Side-chain replacements in a minibinder against bacterial tRNA-specific adenosine deaminase

The surface this 69-residue minibinder covered on bacterial tRNA-specific adenosine deaminase was made of helices from near the two ends of the target chain, with both hydrophobic and charged side chains on show. All the structures and binding outcomes here were computed rather than measured.

Target sequence: MSHEYFMKIAIEEAKKSFLLDEVPVGAVIVKDNKIIAKGHNARETLKNALAHAEIIAIDEACRSLGGWRLLDCTMYVTLEPCPMCAGALVNARIKTLVFGAKDYRSGACGSIYNIANDERLNHRIEVIGGILEDECRVLMQYFFRRKRT

Starting binder: QELEPEEEAKEKELRRLMMKILDYFFRYLTLMNKLERSGGKGAPQLMAEAGEAFAKMIEAIAEYLAAAQ

Predicted structure:
């Protein structure tokens, strides 16, 4: 399966958030070419500052595997993770992070910070950006354009 | 109390159709964004794909309206 294949599924999760009037971010976690967890942004819906797509997906994956380490797992997420989520990915020992659009305001996987690949930490993540970037960016742009009107 | 089974099935179908509409809408917007970035000199393929996405969106809207009756 290609990176684009799994990113399309993360985009479907993001659209669920869009329909809930949530910032449209979606994430999936893959192990052995199988999706083991999905998440979409639900901060307003769950009234929880931690309810980002990545955190929800990590929580589900840990329950699915029966442990806190997500060894040999890849996360696909439509927007570059923030500092909280990048730290969560490091703590979970995620092998690879694939993201769609950059987040120039709070991105912690290469834009503002590089927490995912900081050699001073006890785990380094392979980071790949730009997968289906246009699709991911249009979703975010339209969501925030609608809010301005 | 829970919705009647028939009402629950209708709500599920309407949500599925709304998701279908949204999928084609964002496909259309993405293609139009690519055409705009090309300065309006997009390939004929992009124009054809945008037209197809728009037509499928209209079909999905008709499905939604029929199911909502």
């Amino acid at each position: 399966m290609s990176h684009e294949y799994f990113m399309k599924i993360a985009i479907e999760e993001a659209k669920k958030s869009f329909l809930l009037d949530e910032v449209p971010v979606g994430a999936v976690i893959v192990k052995d070419n199988k999706i083991i967890a999905k998440g979409h942004n639900a901060r307003e819906t769950l009234k929880n500052a931690l309810a980002h797509a990545e955190i929800i997906a990590i929580d589900e994956a840990c329950r699915s595997l029966g442990g806190w380490r997500l060894l040999d797992c890849t996360m696909y997420v439509t927007l570059e993770p923030c500092p909280m989520c990048a730290g969560a990915l490091v703590n979970a020992r995620i092998k690879t992070l694939v993201f769609g659009a950059k987040d120039y305001r709070s991105g912690a996987c290469g834009s503002i910070y590089n927490i995912a690949n900081d050699e001073r930490l006890n785990h380094r993540i392979e980071v790949i950006g730009g997968i289906l970037e246009d699709e991911c960016r249009v979703l975010m742009q339209y969501f925030f354009r609608r809010k301005r009107t | 109390q829970e919705l009647e089974p028939e009402e629950e099935a209708k709500e599920k179908e309407l949500r599925r159709l709304m998701m279908k509409i949204l999928d084609y809408f964002f496909r259309y917007l993405t293609l139009m964004n690519k055409l705009e970035r090309s300065g309006g000199k997009g390939a004929p393929q992009l124009m054809a794909e945008a037209g197809e996405a728009f037509a499928k969106m209209i079909e999905a809207i008709a499905e939604y309206l029929a199911a909502a009756q």

The binder met the target with its first helix. Binder M18, M19 and L22 lay over the patch formed by target K15, F18 and L19, and binder D23 made a salt bridge to target K15. Binder F25, F26 and L29 gathered around target Y142, while binder T30, N33, K34 and R37 faced the target stretch from D134 to V138. Each candidate was made from the best design so far, which I call the reference, and compared with it.

As far as predicted binding went, F26Y with K34R was strongly detrimental. In the reference, binder F26 sat against target F18, L139 and Y142, and binder K34 touched target D134. The candidate could not be placed reliably on the target, so there were no new contacts to read. A tyrosine hydroxyl may be costly to bury in such hydrophobic surroundings, though this pair did not separate the two replacements.

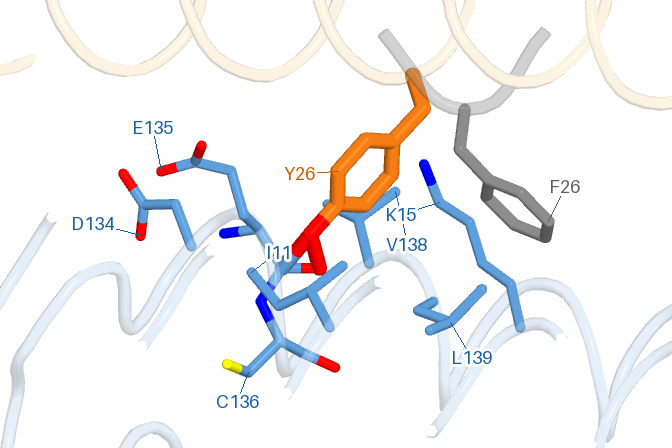
Binder F26Y near target K15, E135, V138 and L139, with the old side chain in gray, the new one in orange and target residues in blue. Only one of the repeated predictions is pictured each time, with dashes for its possible hydrogen bonds; the description keeps to bonds found in a majority of the models.

The candidate carrying F26I and R37N was predicted to associate less readily than the reference, and its position on the target was uncertain. Isoleucine removed the aromatic ring at binder position 26. Asparagine removed the charge that had paired binder R37 with target D134, but which had also sat close to the positive target R137. Either replacement could have contributed.

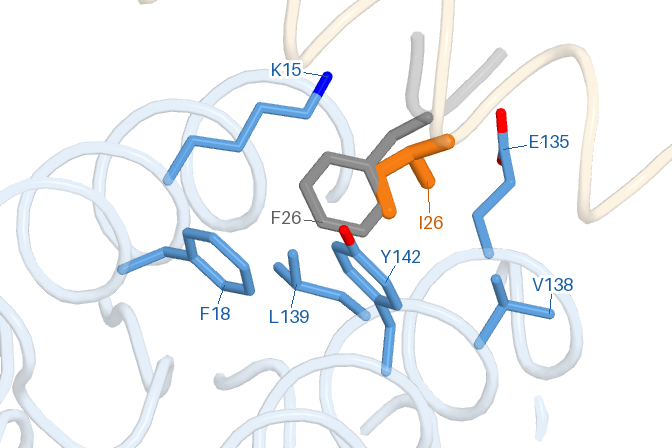
Binder F26I among target F18, V138, L139 and Y142.

When M19D and R37H were applied, computed binding went down sharply, and no dependable complex emerged. Binder M19 had rested on target K15 and L19, where a short, charged aspartate is probably a poor substitute for a flexible hydrophobic chain. Histidine, being mostly neutral, would also be unlikely to keep the salt bridge from binder R37 to target D134.

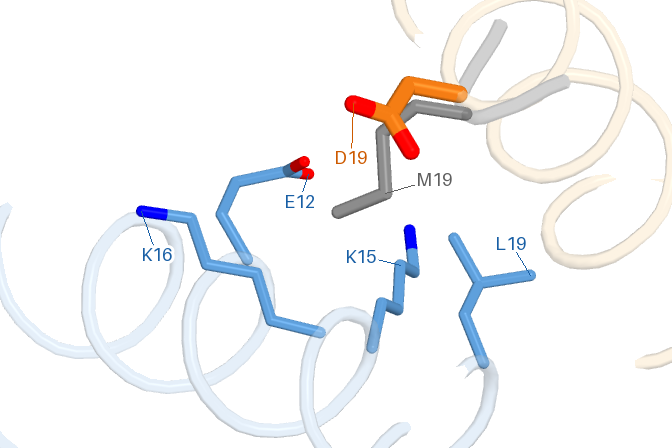
Binder M19D, laid onto the earlier design's pose, with target E12, K15, K16 and L19.

After F25I and R37H, the predicted affinity was lower. Binder F25 had leaned on target Y142, and binder R37 had paired with target D134. The new arrangement was too uncertain to interpret, so the loss of either the aromatic contact or the charge pair remained only a possible cause.

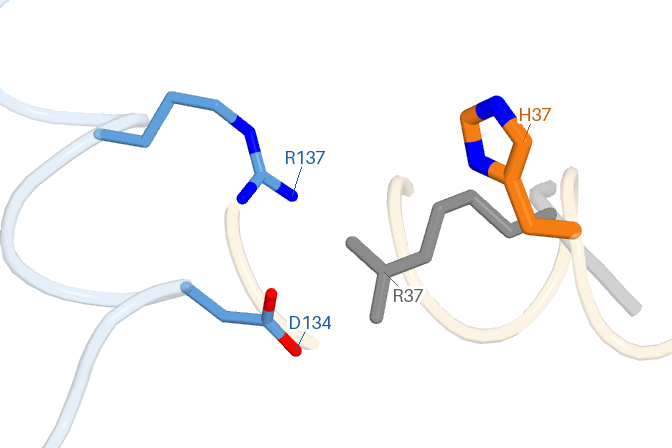
Binder R37H beside target D134 and R137.

Evaluating D23Q with F25T suggested much poorer predicted binding, with no trustworthy placement on the target. Glutamine lacks the charge that binder D23 had offered target K15, and threonine is small and polar compared with the binder F25 ring that had met target Y142. The pair plausibly weakened the hold on both target helices at once.

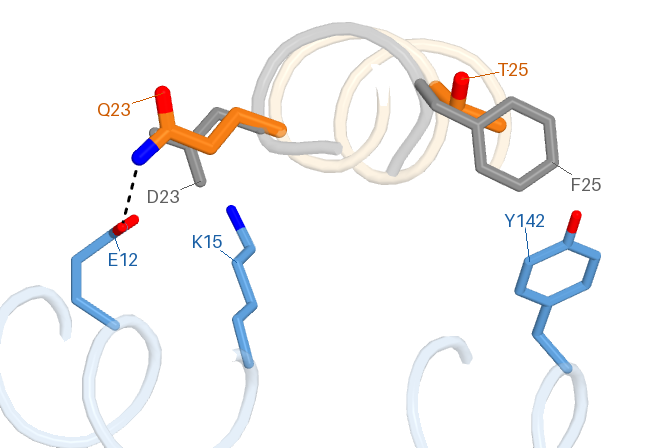
Binder D23Q and F25T with target E12, K15 and Y142.

In silico, the N33D candidate's affinity improved over the reference. Binder N33 had simply touched target V138. Aspartate, nearly the same shape, kept that contact and added a salt bridge to target R137, and binder R37 now packed against that arginine too. The likely benefit was a complementary charge gained at no cost in fit. This candidate became the reference.

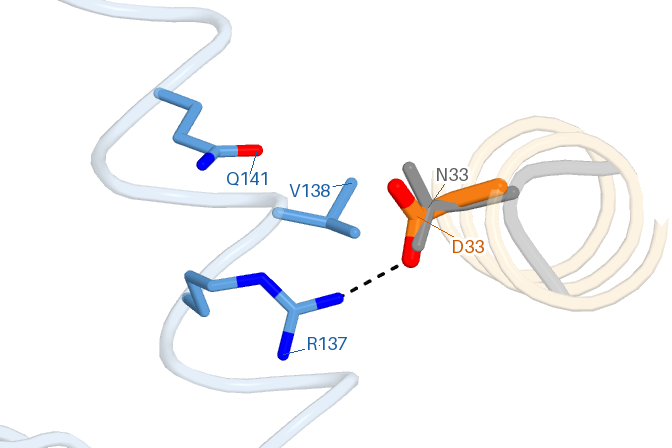
Binder N33D with target R137, V138 and Q141.

For predicted binding, M18V was about neutral. Valine touched target L19 as the binder's methionine had, and binder R37 picked up a salt bridge to target D134 with no evident net benefit. Position 18 apparently did not need methionine's reach. The replacement was not carried forward.

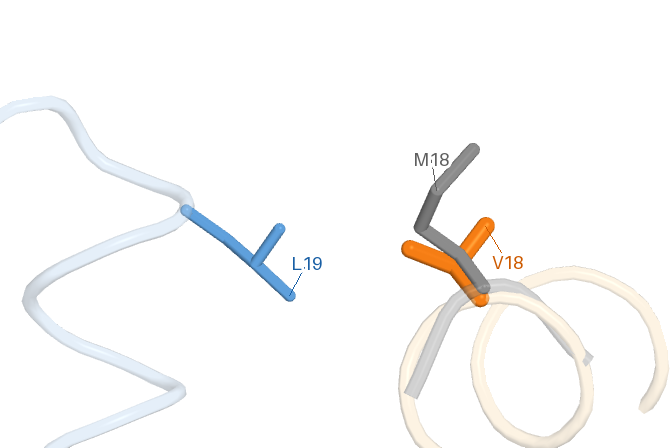
Binder M18V next to target L19.

The D23F candidate was predicted to associate far less readily than the reference. It gave up the binder aspartate that had paired with target K15, and it had no well-defined position on the target. Beyond the lost charge, a bulky, wholly nonpolar ring may have been hard to accommodate beside target E12 and K15.

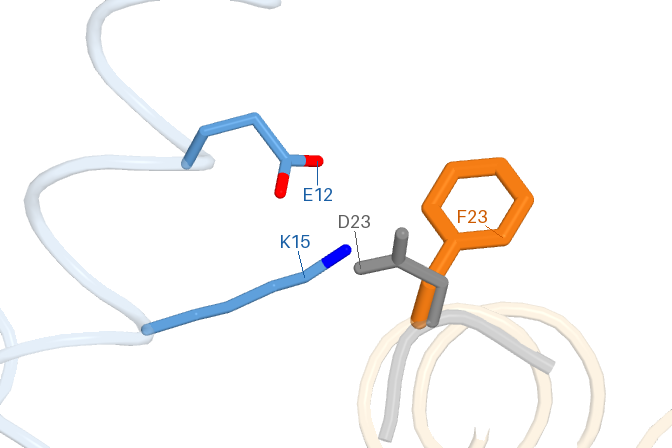
Binder D23F, superimposed on the earlier design's pose, near target E12 and K15.

With D33L applied, modelled binding went down. Leucine touched target D134 in place of the aspartate's salt bridge to target R137 and contact with V138, and binder R37 stopped packing on target R137. Binder F26 gained contact with target V138, and binder K34 and R37 formed salt bridges to target E135 and D134, respectively. Those gains did not compensate, which supported the value of a negative charge at position 33.

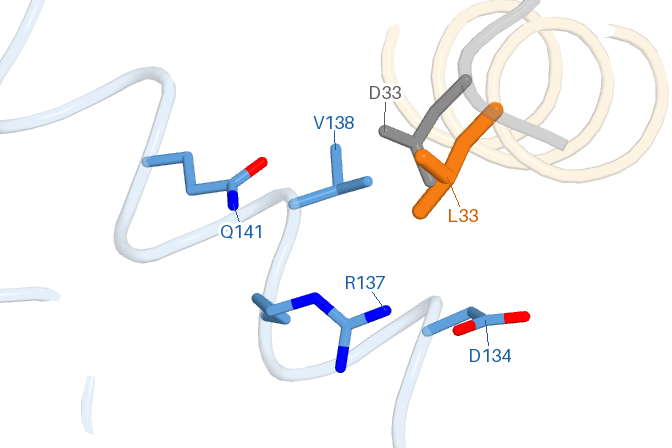
Binder D33L with target D134, R137, V138 and Q141.

After L22E, the computed affinity was far lower. Binder L22 had nestled against target K15, F18 and L19, and the candidate gave no reliable complex. Although a lysine was nearby, glutamate would probably have had to shed water against the phenylalanine and leucine, which is expensive for a charged group.

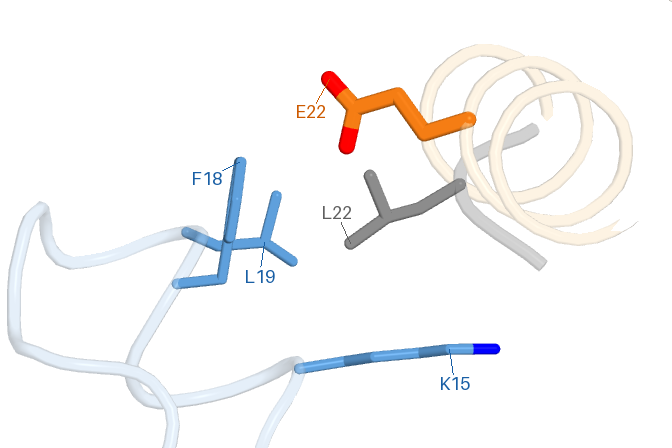
Binder L22E facing target K15, F18 and L19.

The calculation for F26I alone suggested much poorer binding. In the reference, binder F26 spanned target K15, F18, L139 and Y142, whereas isoleucine reached only L139. Binder M18 also lost target L19, and binder R37 lost its packing on target R137. A shorter side chain branched near the backbone seemed unable to bridge the target helices as the ring had.

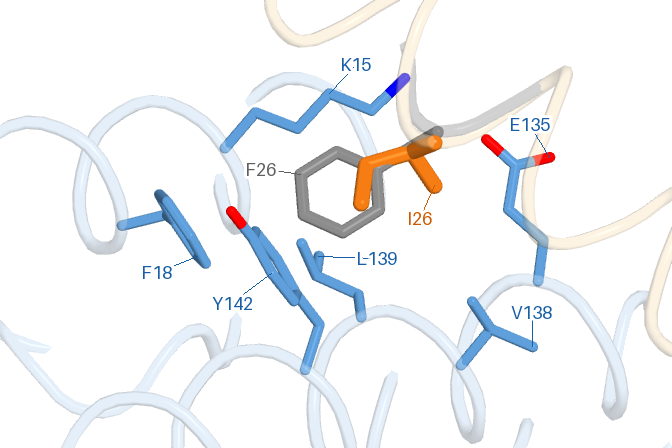
Binder F26I with target K15, F18, L139 and Y142.

In silico, R15Y with K34R improved affinity over the reference. Neither binder R15 nor K34 had a consistent target contact in that reference. The new tyrosine lay against target L19, and the arginine packed on target D134 and formed salt bridges with D134 and E135, a job that suits its broad guanidinium group. Either or both may have supplied the gain, and both were carried forward.

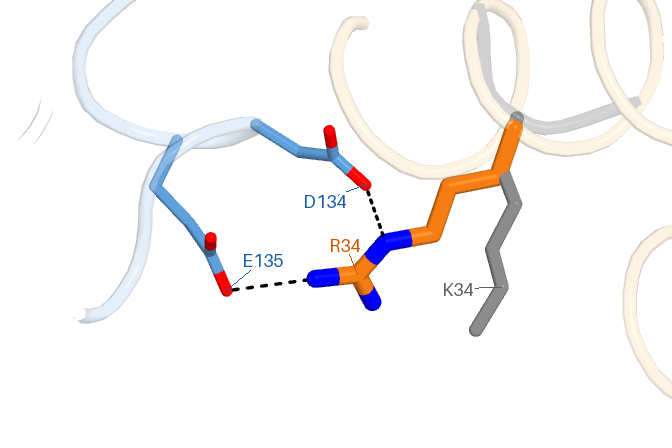
Binder K34R beside target D134 and E135.

As for predicted binding, F26L was detrimental. Leucine kept target L139 and picked up V138, but let go of target K15, F18 and Y142. Hydrophobic character alone therefore seemed insufficient at binder position 26, where the size and flat shape of phenylalanine probably mattered too.

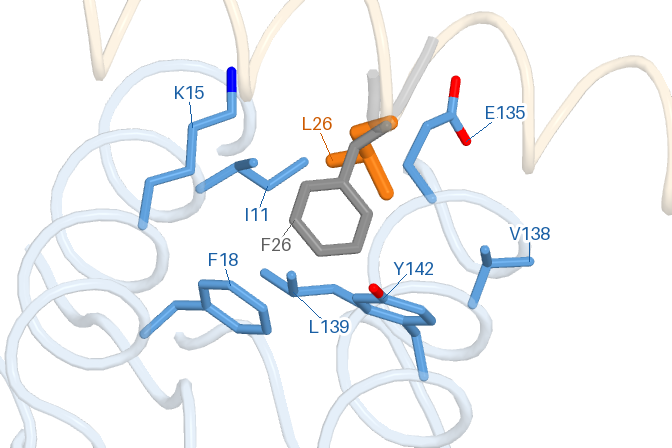
Binder F26L among target K15, F18, V138, L139 and Y142.

The candidate combining F26L and L29V was expected to associate far less readily than the reference. Binder L26 touched target K15 and L139 but missed F18 and Y142. Binder V29 still met target V138 and Y142, as leucine had. Elsewhere, binder M19 gained target K16 and binder R37 came off target R137. The drop was larger than for F26L alone, so valine may have packed less snugly despite keeping the same partners.

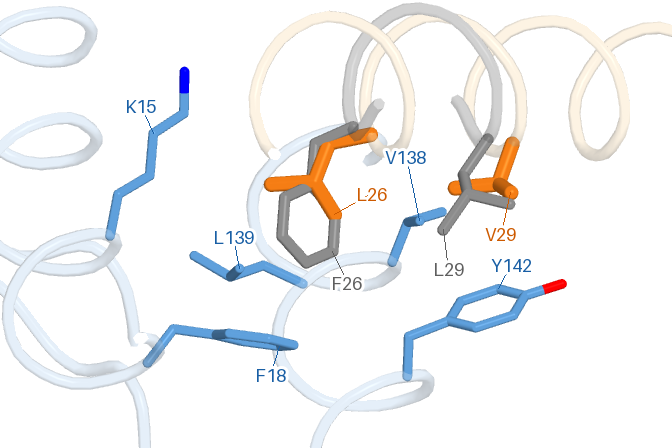
Binder F26L and L29V with target K15, F18, V138, L139 and Y142.

When M18K and D23H were applied, predicted binding went up. Binder K18 kept methionine's contact with target L19, presumably through its hydrocarbon stem. Binder H23 only grazed target E12 and K15, where aspartate had made a salt bridge to K15. These contacts did not explain the gain, and neither replacement was tested alone, but the salt bridge was evidently dispensable in this setting. Both replacements entered the reference.

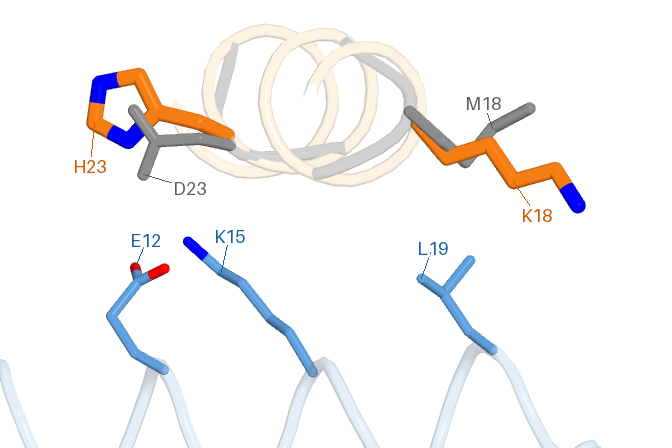
Binder D23H and M18K with target E12, K15 and L19.

After M19H and T30V, the modelled affinity was far lower. Binder M19 had stretched across target K15, K16 and L19. Histidine kept only K15 of these and added a hydrogen bond to target E12. At binder position 30, valine retained target E135 and traded D134 for V138. The hydrogen bond may have been a poor exchange for methionine's packing, though losing threonine's hydroxyl beside the acidic residues could also have hurt.

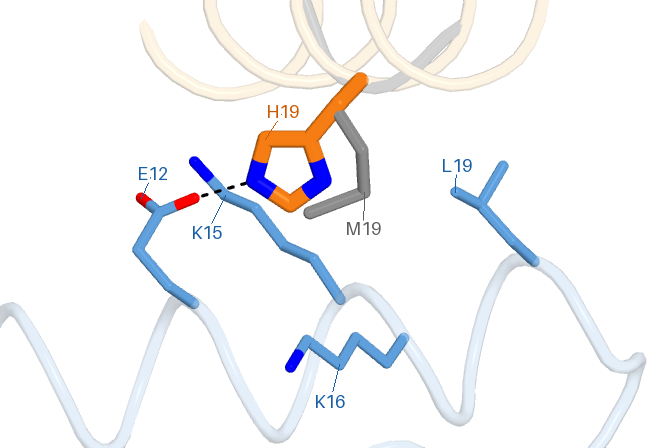
Binder M19H with target E12, K15, K16 and L19.

Evaluating H23V with F26L pointed to much poorer predicted binding, and the binder's placement was unresolved. Binder H23 had made only glancing contact, while binder F26 had bridged the target helices. F26L had already been costly in an earlier reference, and valine, nonpolar and a weak helix former, may have added to the penalty.

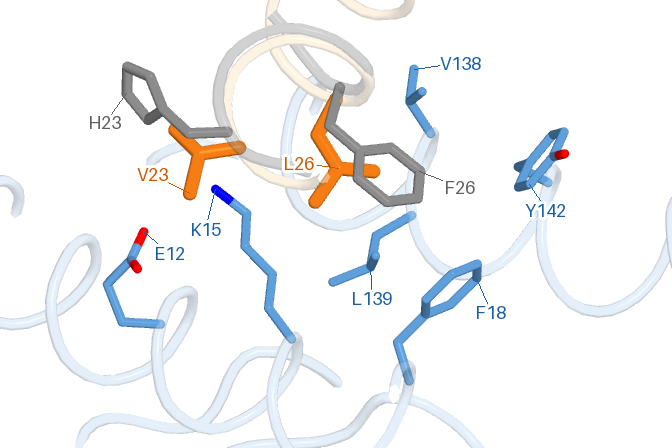
Binder F26L and H23V, laid onto the earlier design's pose, with target E12, K15, F18, L139 and Y142.

In silico, the Y24F candidate's affinity was roughly on par with the reference. Neither side chain at binder position 24 made lasting contact with the target, so removing the hydroxyl probably had little to alter at the interface. The tyrosine stayed.

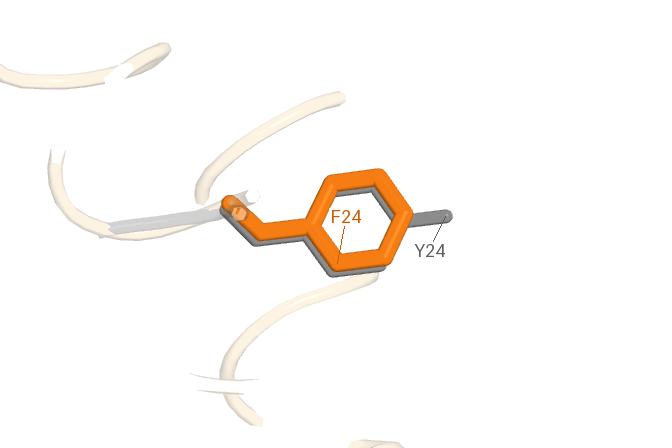
Binder Y24F, with no target residue close enough to be drawn.

In terms of predicted binding, L29Y was detrimental. Tyrosine kept the leucine's contacts with target V138 and Y142 and added a hydrogen bond to target R145, while binder F26 gained target V138. The contacts alone did not account for the decline. Given the earlier candidate with valine here, leucine may simply have been the better fit, and it was retained.

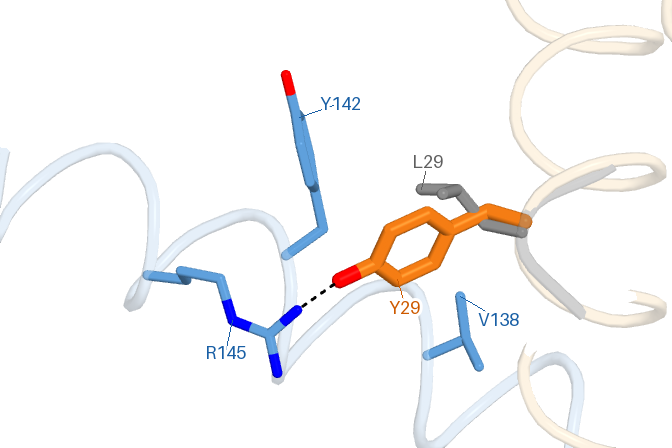
Binder L29Y with target V138, Y142 and R145.

The best design overall carried R15Y, M18K, D23H, N33D and K34R. It was predicted to bind far better than the start, and its interface was modelled with confidence.

Final binder: QELEPEEEAKEKELYRLKMKILHYFFRYLTLMDRLERSGGKGAPQLMAEAGEAFAKMIEAIAEYLAAAQ

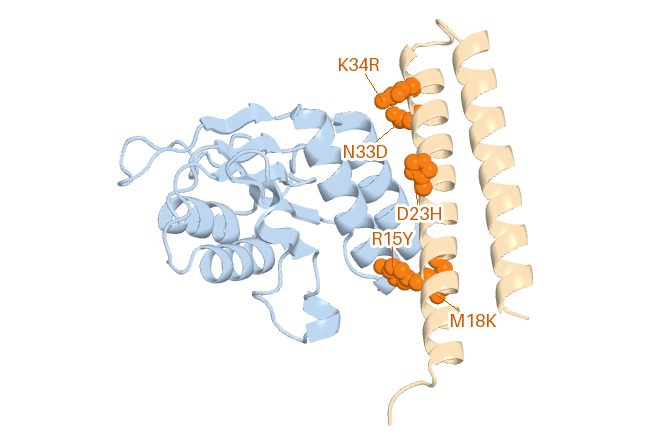
The whole final complex, with the target in pale blue, the binder in pale orange and the side chains that differ from the start as orange spheres.

Taken together, the predictions favored a binder helix with a hydrophobic center. The clearest preference was for phenylalanine at binder position 26, reaching target K15, F18, L139 and Y142. On one side of it, binder M19 and L22 covered the patch around target L19. On the other, binder F25 and L29 lay against target Y142, with L29 also meeting target V138. The support for binder M19 and F25, like that for T30 beside target D134 and E135, came only from paired replacements.

At the edges, the predictions favored matching the target's charges, with aspartate at binder position 33 for target R137 and arginine at 34 for target D134 and E135. That arginine was favored together with a tyrosine at binder position 15, resting on target L19. Binder position 18 accepted several side chains able to touch the same leucine, position 23 did best as histidine alongside binder K18, and position 24 was indifferent to its hydroxyl. The changes to avoid, by these predictions, were an acidic residue at binder position 22 and probably 19, a nonpolar residue at 23 or 33, an aliphatic substitute for the ring at 26, and a larger or probably a smaller side chain in place of leucine at 29.